The starting design is an 86-residue minibinder against an ester cyclase from Halobacteriales.

Starting sequence: SKEIIKKVLSYAEQFAAIGNHSDIPKKKELLKKAKKLAKKMKKEKNRKVVIYRIEKLQKYLDNQGGFVGVIEYLIEYLIILLKRML

Target sequence: MEDVDENKEVVNRLINEFVNEGNEAVADELLAADYVRYDPDAPSGTQDADEFKAMIRTFGEAFPDAEVKIEEMIGEGDLVVFRGTETGTHEGEFVGHEPTGETFEITGLAMHRVRDGQITETWANWDMLGMMQQLGIVPTPDELTELSD

Here is the predicted structure of the unmutated complex.
Amino acid sequence: MEDVDENKEVVNRLINEFVNEGNEAVADELLAADYVRYDPDAPSGTQDADEFKAMIRTFGEAFPDAEVKIEEMIGEGDLVVFRGTETGTHEGEFVGHEPTGETFEITGLAMHRVRDGQITETWANWDMLGMMQQLGIVPTPDELTELSD
Amino acid sequence: SKEIIKKVLSYAEQFAAIGNHSDIPKKKELLKKAKKLAKKMKKEKNRKVVIYRIEKLQKYLDNQGGFVGVIEYLIEYLIILLKRML
Repeated sequence: MEDVDENKEVVNRLINEFVNEGNEAVADELLAADYVRYDPDAPSGTQDADEFKAMIRTFGEAFPDAEVKIEEMIGEGDLVVFRGTETGTHEGEFVGHEPTGETFEITGLAMHRVRDGQITETWANWDMLGMMQQLGIVPTPDELTELSD
Repeated sequence: SKEIIKKVLSYAEQFAAIGNHSDIPKKKELLKKAKKLAKKMKKEKNRKVVIYRIEKLQKYLDNQGGFVGVIEYLIEYLIILLKRML
């Protein structure tokens, strides 16, 4: 029988201490040695723990105030799922773009498998397209239509 | 002009048929071929917008198949645009 409350706390700590604050020692504690993150926006669609840490580090350089807020979290068995909101301000270079100073607010979902106090797998989906449109670096459908005139 | 647009559309559709994280070199080749043909389009407005959209795809296709949502968005709207020109 998995302890859902302990598993929820593992996920809370990963988000609040590592993702939001950049504490990589927490990532080393909470991510299993064989950790895999499934993320369609990542190169090849997956990241190991080192790649995930590098992504958070690079993202934090572009968006120093970035914050994931867990809106709702549920668990069953060895799985924990949260619905979240992420915000930030574009203050560093991101995917070849100089900072725009624009803010973003997007939503996402992440499912985590937790075993023996460590996360072994994550399935994450965040609104990356919406974020890049809010920052003004990817055109909206209206902007694409205007260019066809 | 219709012949050129049909060929550009064919390259775009071949791009879209490749899996999201698959065969990035082929995807890059298809965009290069599409852009070369698009430069031969006679209507300046059509030529400029098609080239602009191909160049956006080229910009984001540089990280081994990431940014799946952005790539799918850009290729889908390029295909829609090209079909409207036929």

Binder helices 3 and 4 lie along a largely nonpolar target surface between M128 and D149, while binder loops carrying H21 and F67 meet the target's P40–G45 loop. All structures and effects described here are computed predictions, with no measurement behind them. Each step edits the template, meaning the best design so far.

Step 1 makes G69S in helix 4, where the glycine grazes target D41 and L129. The variant is predicted to bind more avidly than the template. S69 hydrogen-bonds to target D41 through both backbone and side chain, suggesting that a small polar donor suits this acidic neighbor. G69S is carried forward.

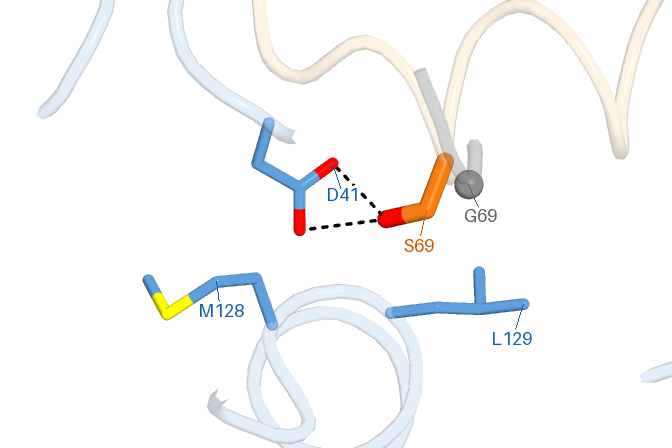
G69S near target D41, M128 and L129, with the old residue gray, the new one orange and the target's residues blue. These views use one predicted model apiece and draw its polar contacts as dashes; some don't hold up in repeat predictions, and the text doesn't count them.

Step 2, G66A, replaces a loop glycine that lightly touches target D41 and P43. Variant and template are predicted to bind about equally. The new methyl rests against target P43, apparently adding too little to matter, and G66 stays.

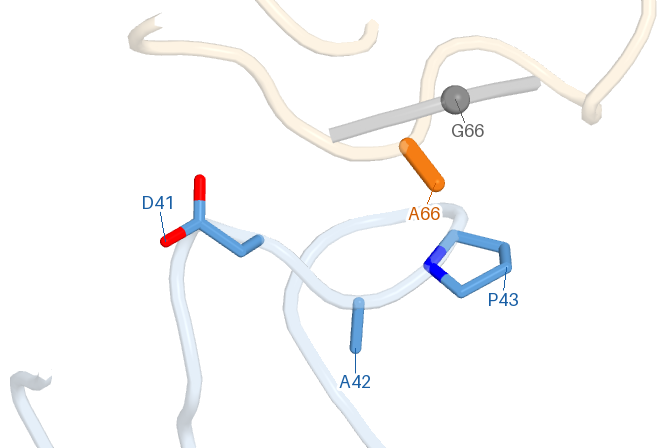
G66A beside target D41, A42 and P43.

Step 3 combines K45Y and Y73M. In helix 3, K45 hydrogen-bonds to the backbone of target D149. In helix 4, Y73 nestles among target L129, V138, P139, P141 and L144, hydrogen-bonding to target Q133 and nearby backbone. Predicted affinity falls far below that of the template, which is retained. The variant cannot be placed reliably, and the effects of the two edits cannot be separated.

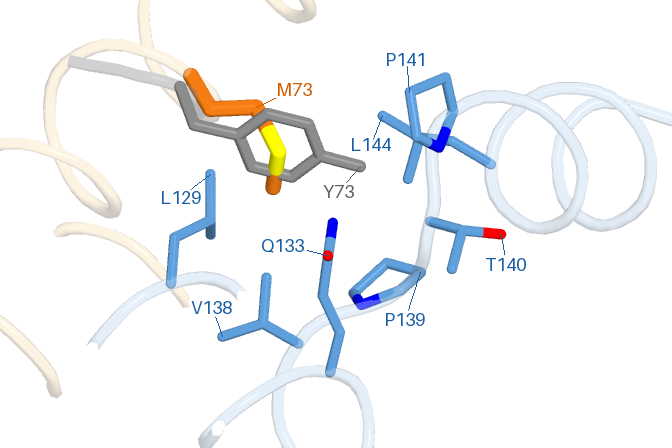
Y73M with target L129, Q133, V138–P141 and L144.

Step 4 pairs Y73I, at that same site, with H21F. H21 lies along the target's P40–G45 loop, hydrogen-bonding to its backbone. This variant is predicted to bind far less avidly than the template and is set aside. No dependable pose emerges to show which edit is responsible.

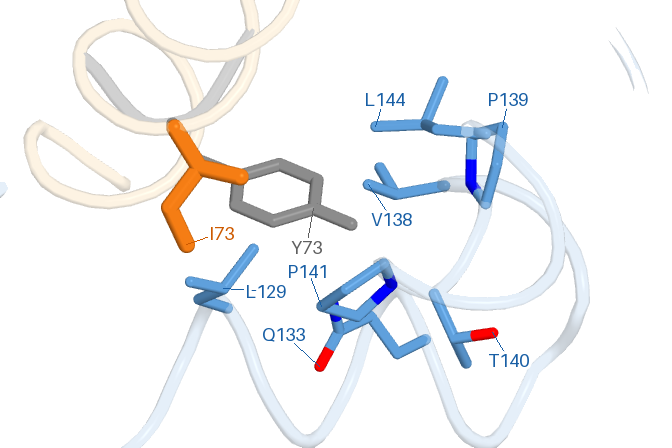
Y73I laid onto the earlier design's pose, with target L129, Q133, V138–P141 and L144.

Step 5 makes H21A, removing the ring that lies against target P40 and P43–G45. Compared with the template, the variant is expected to bind about the same. A21 touches target S44 and shares a backbone hydrogen bond with target P43, which may suffice in this setting. The template keeps H21.

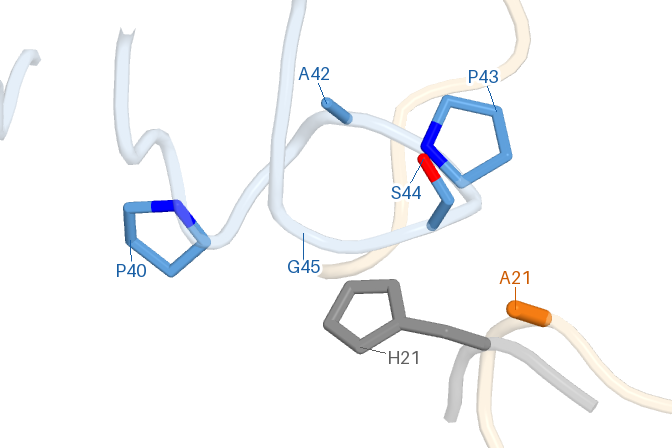
H21A against target P40 and A42–G45.

Step 6 makes Y73I alone, replacing the ring between target L129, V138 and P141. Computed affinity stands far below that of the template, so Y73 stays. Again there is no trustworthy pose. This edit is enough to produce a large loss, probably because a branched aliphatic chain cannot cover the patch as a flat ring does.

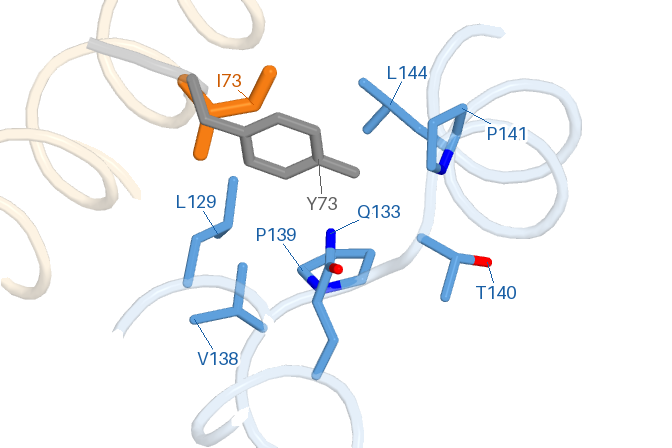
Y73I with target L129, Q133, V138–P141 and L144.

Step 7 introduces V49H and N63S. V49 in helix 3 contacts target L147, while loop residue N63 touches target V95 and hydrogen-bonds to its backbone. The variant is expected to bind about as well as the template. H49 only brushes its partner, and S63 keeps its contact without the bond. New packing elsewhere, including binder F67 on target M131, may compensate. Neither edit is kept.

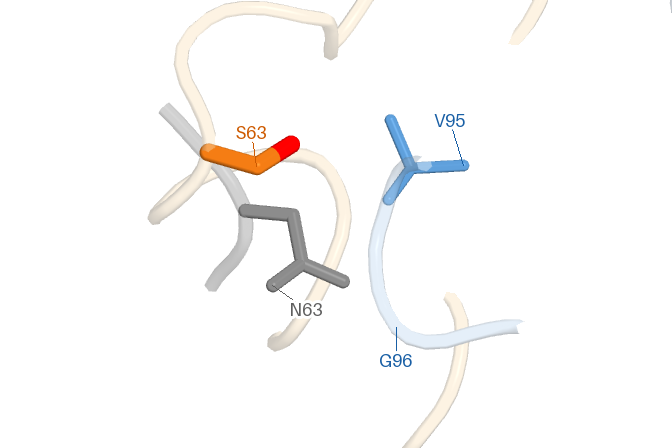
N63S beside target V95 and G96.

Step 8 brings together N20P, in a loop skimming target P43, and Y77Q, where helix 4 meets target P141 and L144. Against the template, the variant is predicted to bind tighter, and both edits are adopted. P20 remains peripheral, Q77 touches only target L144, and binder Y73 loses some hydrogen bonding. These contacts do not explain the gain, though proline might stiffen the loop.

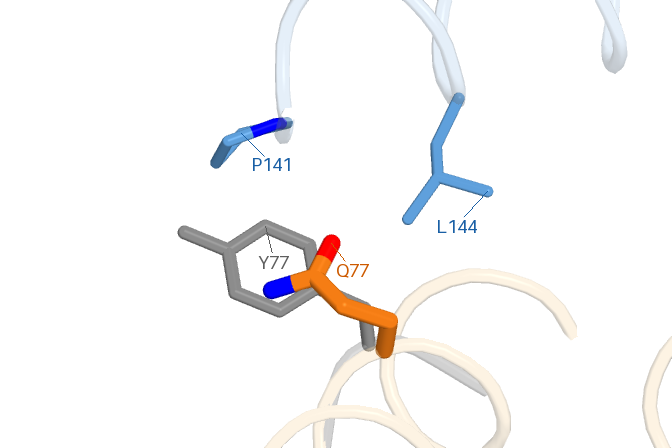
Y77Q beside target P141 and L144.

Step 9 makes Y60F and Q64G. Y60 in helix 3 hydrogen-bonds to target H97 and rests on target M132 and V138, whereas loop residue Q64 now has no stable contact. Modelled affinity rises above that of the template, and both edits are carried forward. F60 gives up the bond but adds target V95 and I137, while G64 grazes target P43. A wholly nonpolar ring plausibly suits this patch, although either edit could contribute.

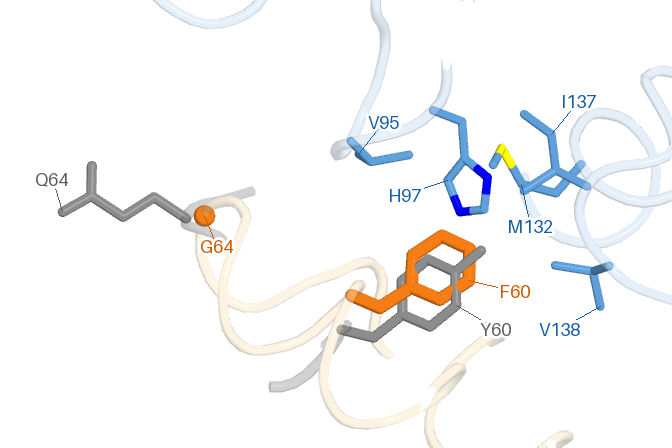
Y60F and Q64G with target V95, H97, M132, I137 and V138.

Step 10 couples F60L, in that nonpolar patch, with V68N in helix 4, where valine touches target D41 and bonds to it through the backbone. The variant is predicted to bind less avidly than the template and is dropped. N68 finds hydrogen bonds to the backbone of target P40 and A42, but L60 scarcely reaches target M132. Lost ring packing is a possible cause.

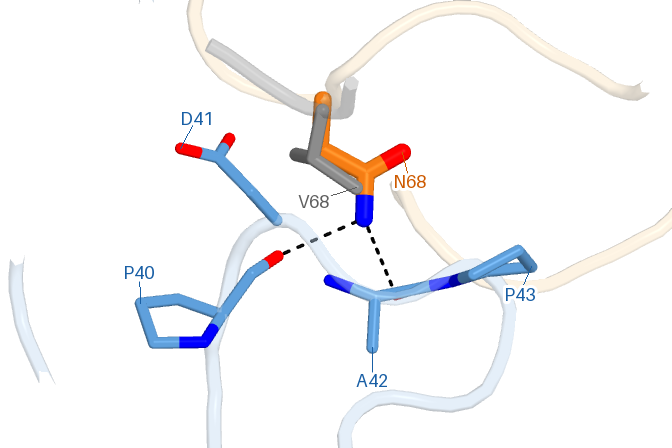
V68N beside target P40–P43.

Step 11 combines V68I, next to target D41, with Y73F, whose tyrosine hydrogen-bonds to the backbone of target P139. Variant and template are predicted to bind alike, so the template stands. I68 preserves the valine's contacts, and F73 loses the bond yet still meets target L129, V138, P141 and L144. The ring appears to matter more than its hydroxyl.

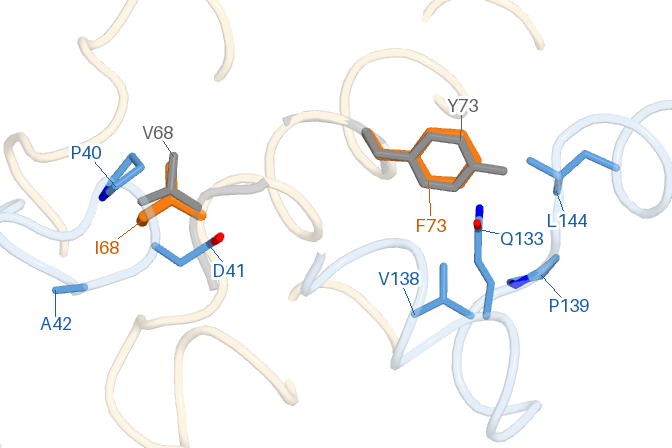
Y73F and V68I with target P40–A42, Q133, V138, P139 and L144.

Step 12 makes K59Y and N63D. K59 in helix 3 lies against target G96 and H97, bonding to the glycine's backbone, and N63 touches target V95. Expected affinity is below that of the template, and neither edit is kept. Y59 hydrogen-bonds to the backbone of target V95 and G96, while D63 nearly loses contact. The shift toward negative charge may be unfavorable beside these backbone carbonyls.

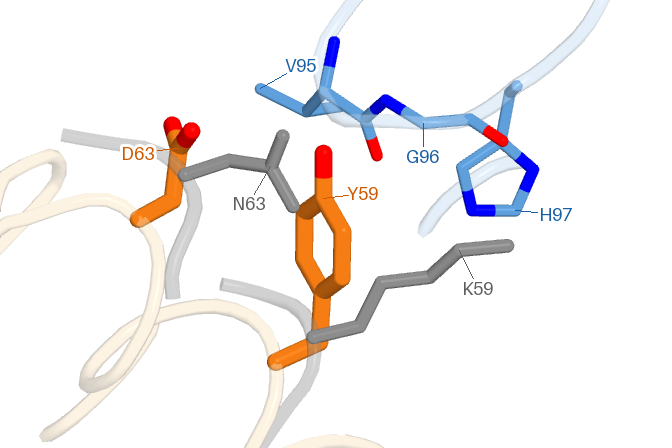
K59Y and N63D beside target V95, G96 and H97.

Step 13 pairs H21S, facing the target's P40–G45 loop, with V70A in helix 4, where valine meets target L129, M132 and V138. The variant is expected to bind less avidly than the template and is discarded. S21 retains only target P43 and S44, and A70 hardly reaches the surface. Either shortened side chain could account for the loss.

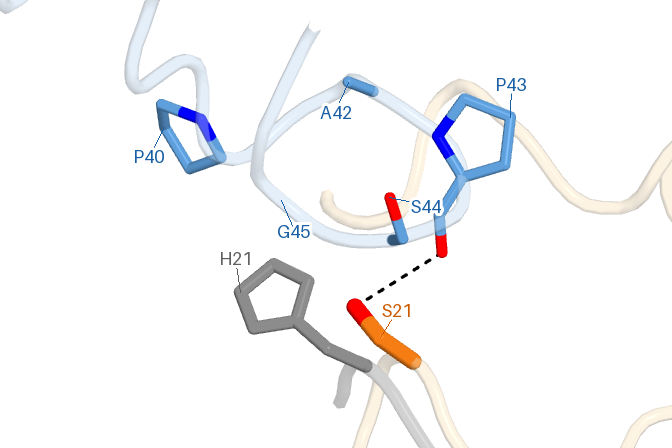
H21S against target P40 and A42–G45.

Step 14 makes H21S alone, replacing the histidine bonded to the backbone of target A42, P43 and G45. Relative to the template, predicted binding is weaker, so H21 stays. S21 holds no lasting contact. Since alanine was tolerated in an earlier template, ring loss is an incomplete explanation; serine's polarity or the intervening edits, such as neighboring N20P, may matter.

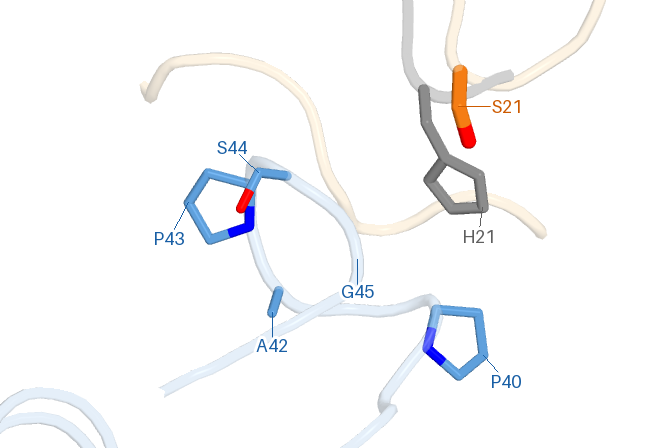
H21S with target P40 and A42–G45.

Step 15 makes R53V in helix 3, where arginine touches target L144 and hydrogen-bonds to its backbone. Predicted affinity stands far above that of the template, and the edit is adopted. V53 keeps the contact without the bond, binder Y52 gains target P139, and binder N46 bonds to the backbone of target D149. A compact nonpolar residue probably settles against the leucine better than a long, charged one.

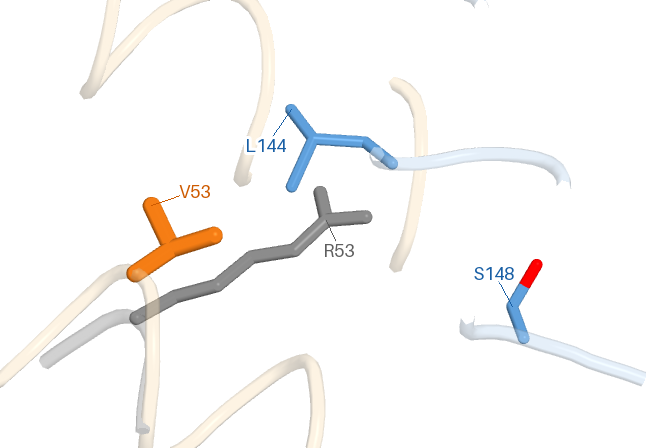
R53V beside target L144 and S148.

Step 16 combines F60L and V70I. Both original residues touch target M132 and V138, with F60 also reaching target V95 and V70 reaching target L129. The variant is predicted to bind less avidly than the template and is not kept. I70 adds target M128, but L60 retains only target V95. Both variants with L60 fare worse, which implicates the missing ring, though neither isolates it.

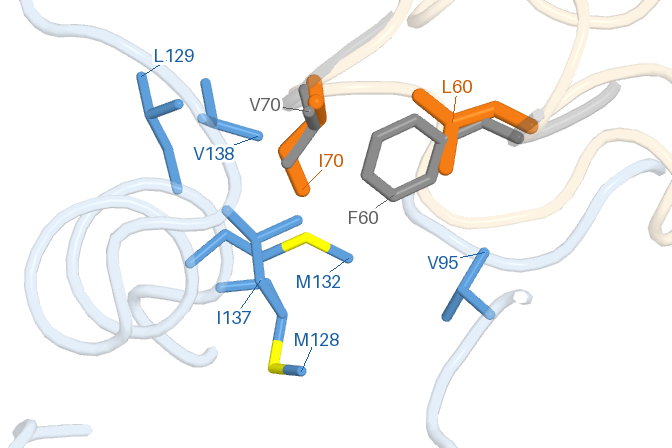
V70I and F60L with target V95, M128, L129, M132, I137 and V138.

The best design overall comes from step 15. It carries N20P, R53V, Y60F, Q64G, G69S and Y77Q, and is predicted to bind far better than the start, with a confidently modelled interface.

Final sequence: SKEIIKKVLSYAEQFAAIGPHSDIPKKKELLKKAKKLAKKMKKEKNRKVVIYVIEKLQKFLDNGGGFVSVIEYLIEQLIILLKRML

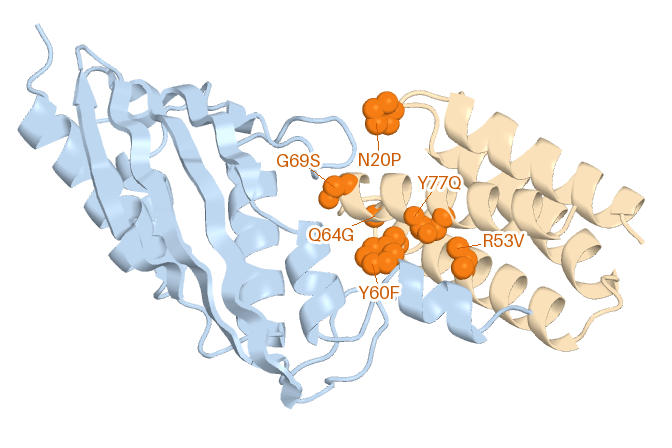
The final complex, with the target pale blue, the binder pale orange and side chains that differ from the start as orange spheres.

For this target, the predictions favor a nonpolar binder face with polar edges. At its center they prefer an aromatic ring at 73 against target L129, V138 and P141, phenylalanine at 60 against target V95, M132 and V138, and valine over arginine at 53 against target L144. Binder F67 and V70 extend this packing, though neither is varied alone. At the edges they favor serine at 69 for target D41, histidine at 21 along the same loop, and K59 with N63 beside target V95–H97. Binder P20 with Q77, like G64 with F60, is supported only as a pair. The predictions argue most strongly against a nonaromatic residue at 73, also against serine at 21, and more tentatively against leucine at 60 or the combination of Y59 and D63.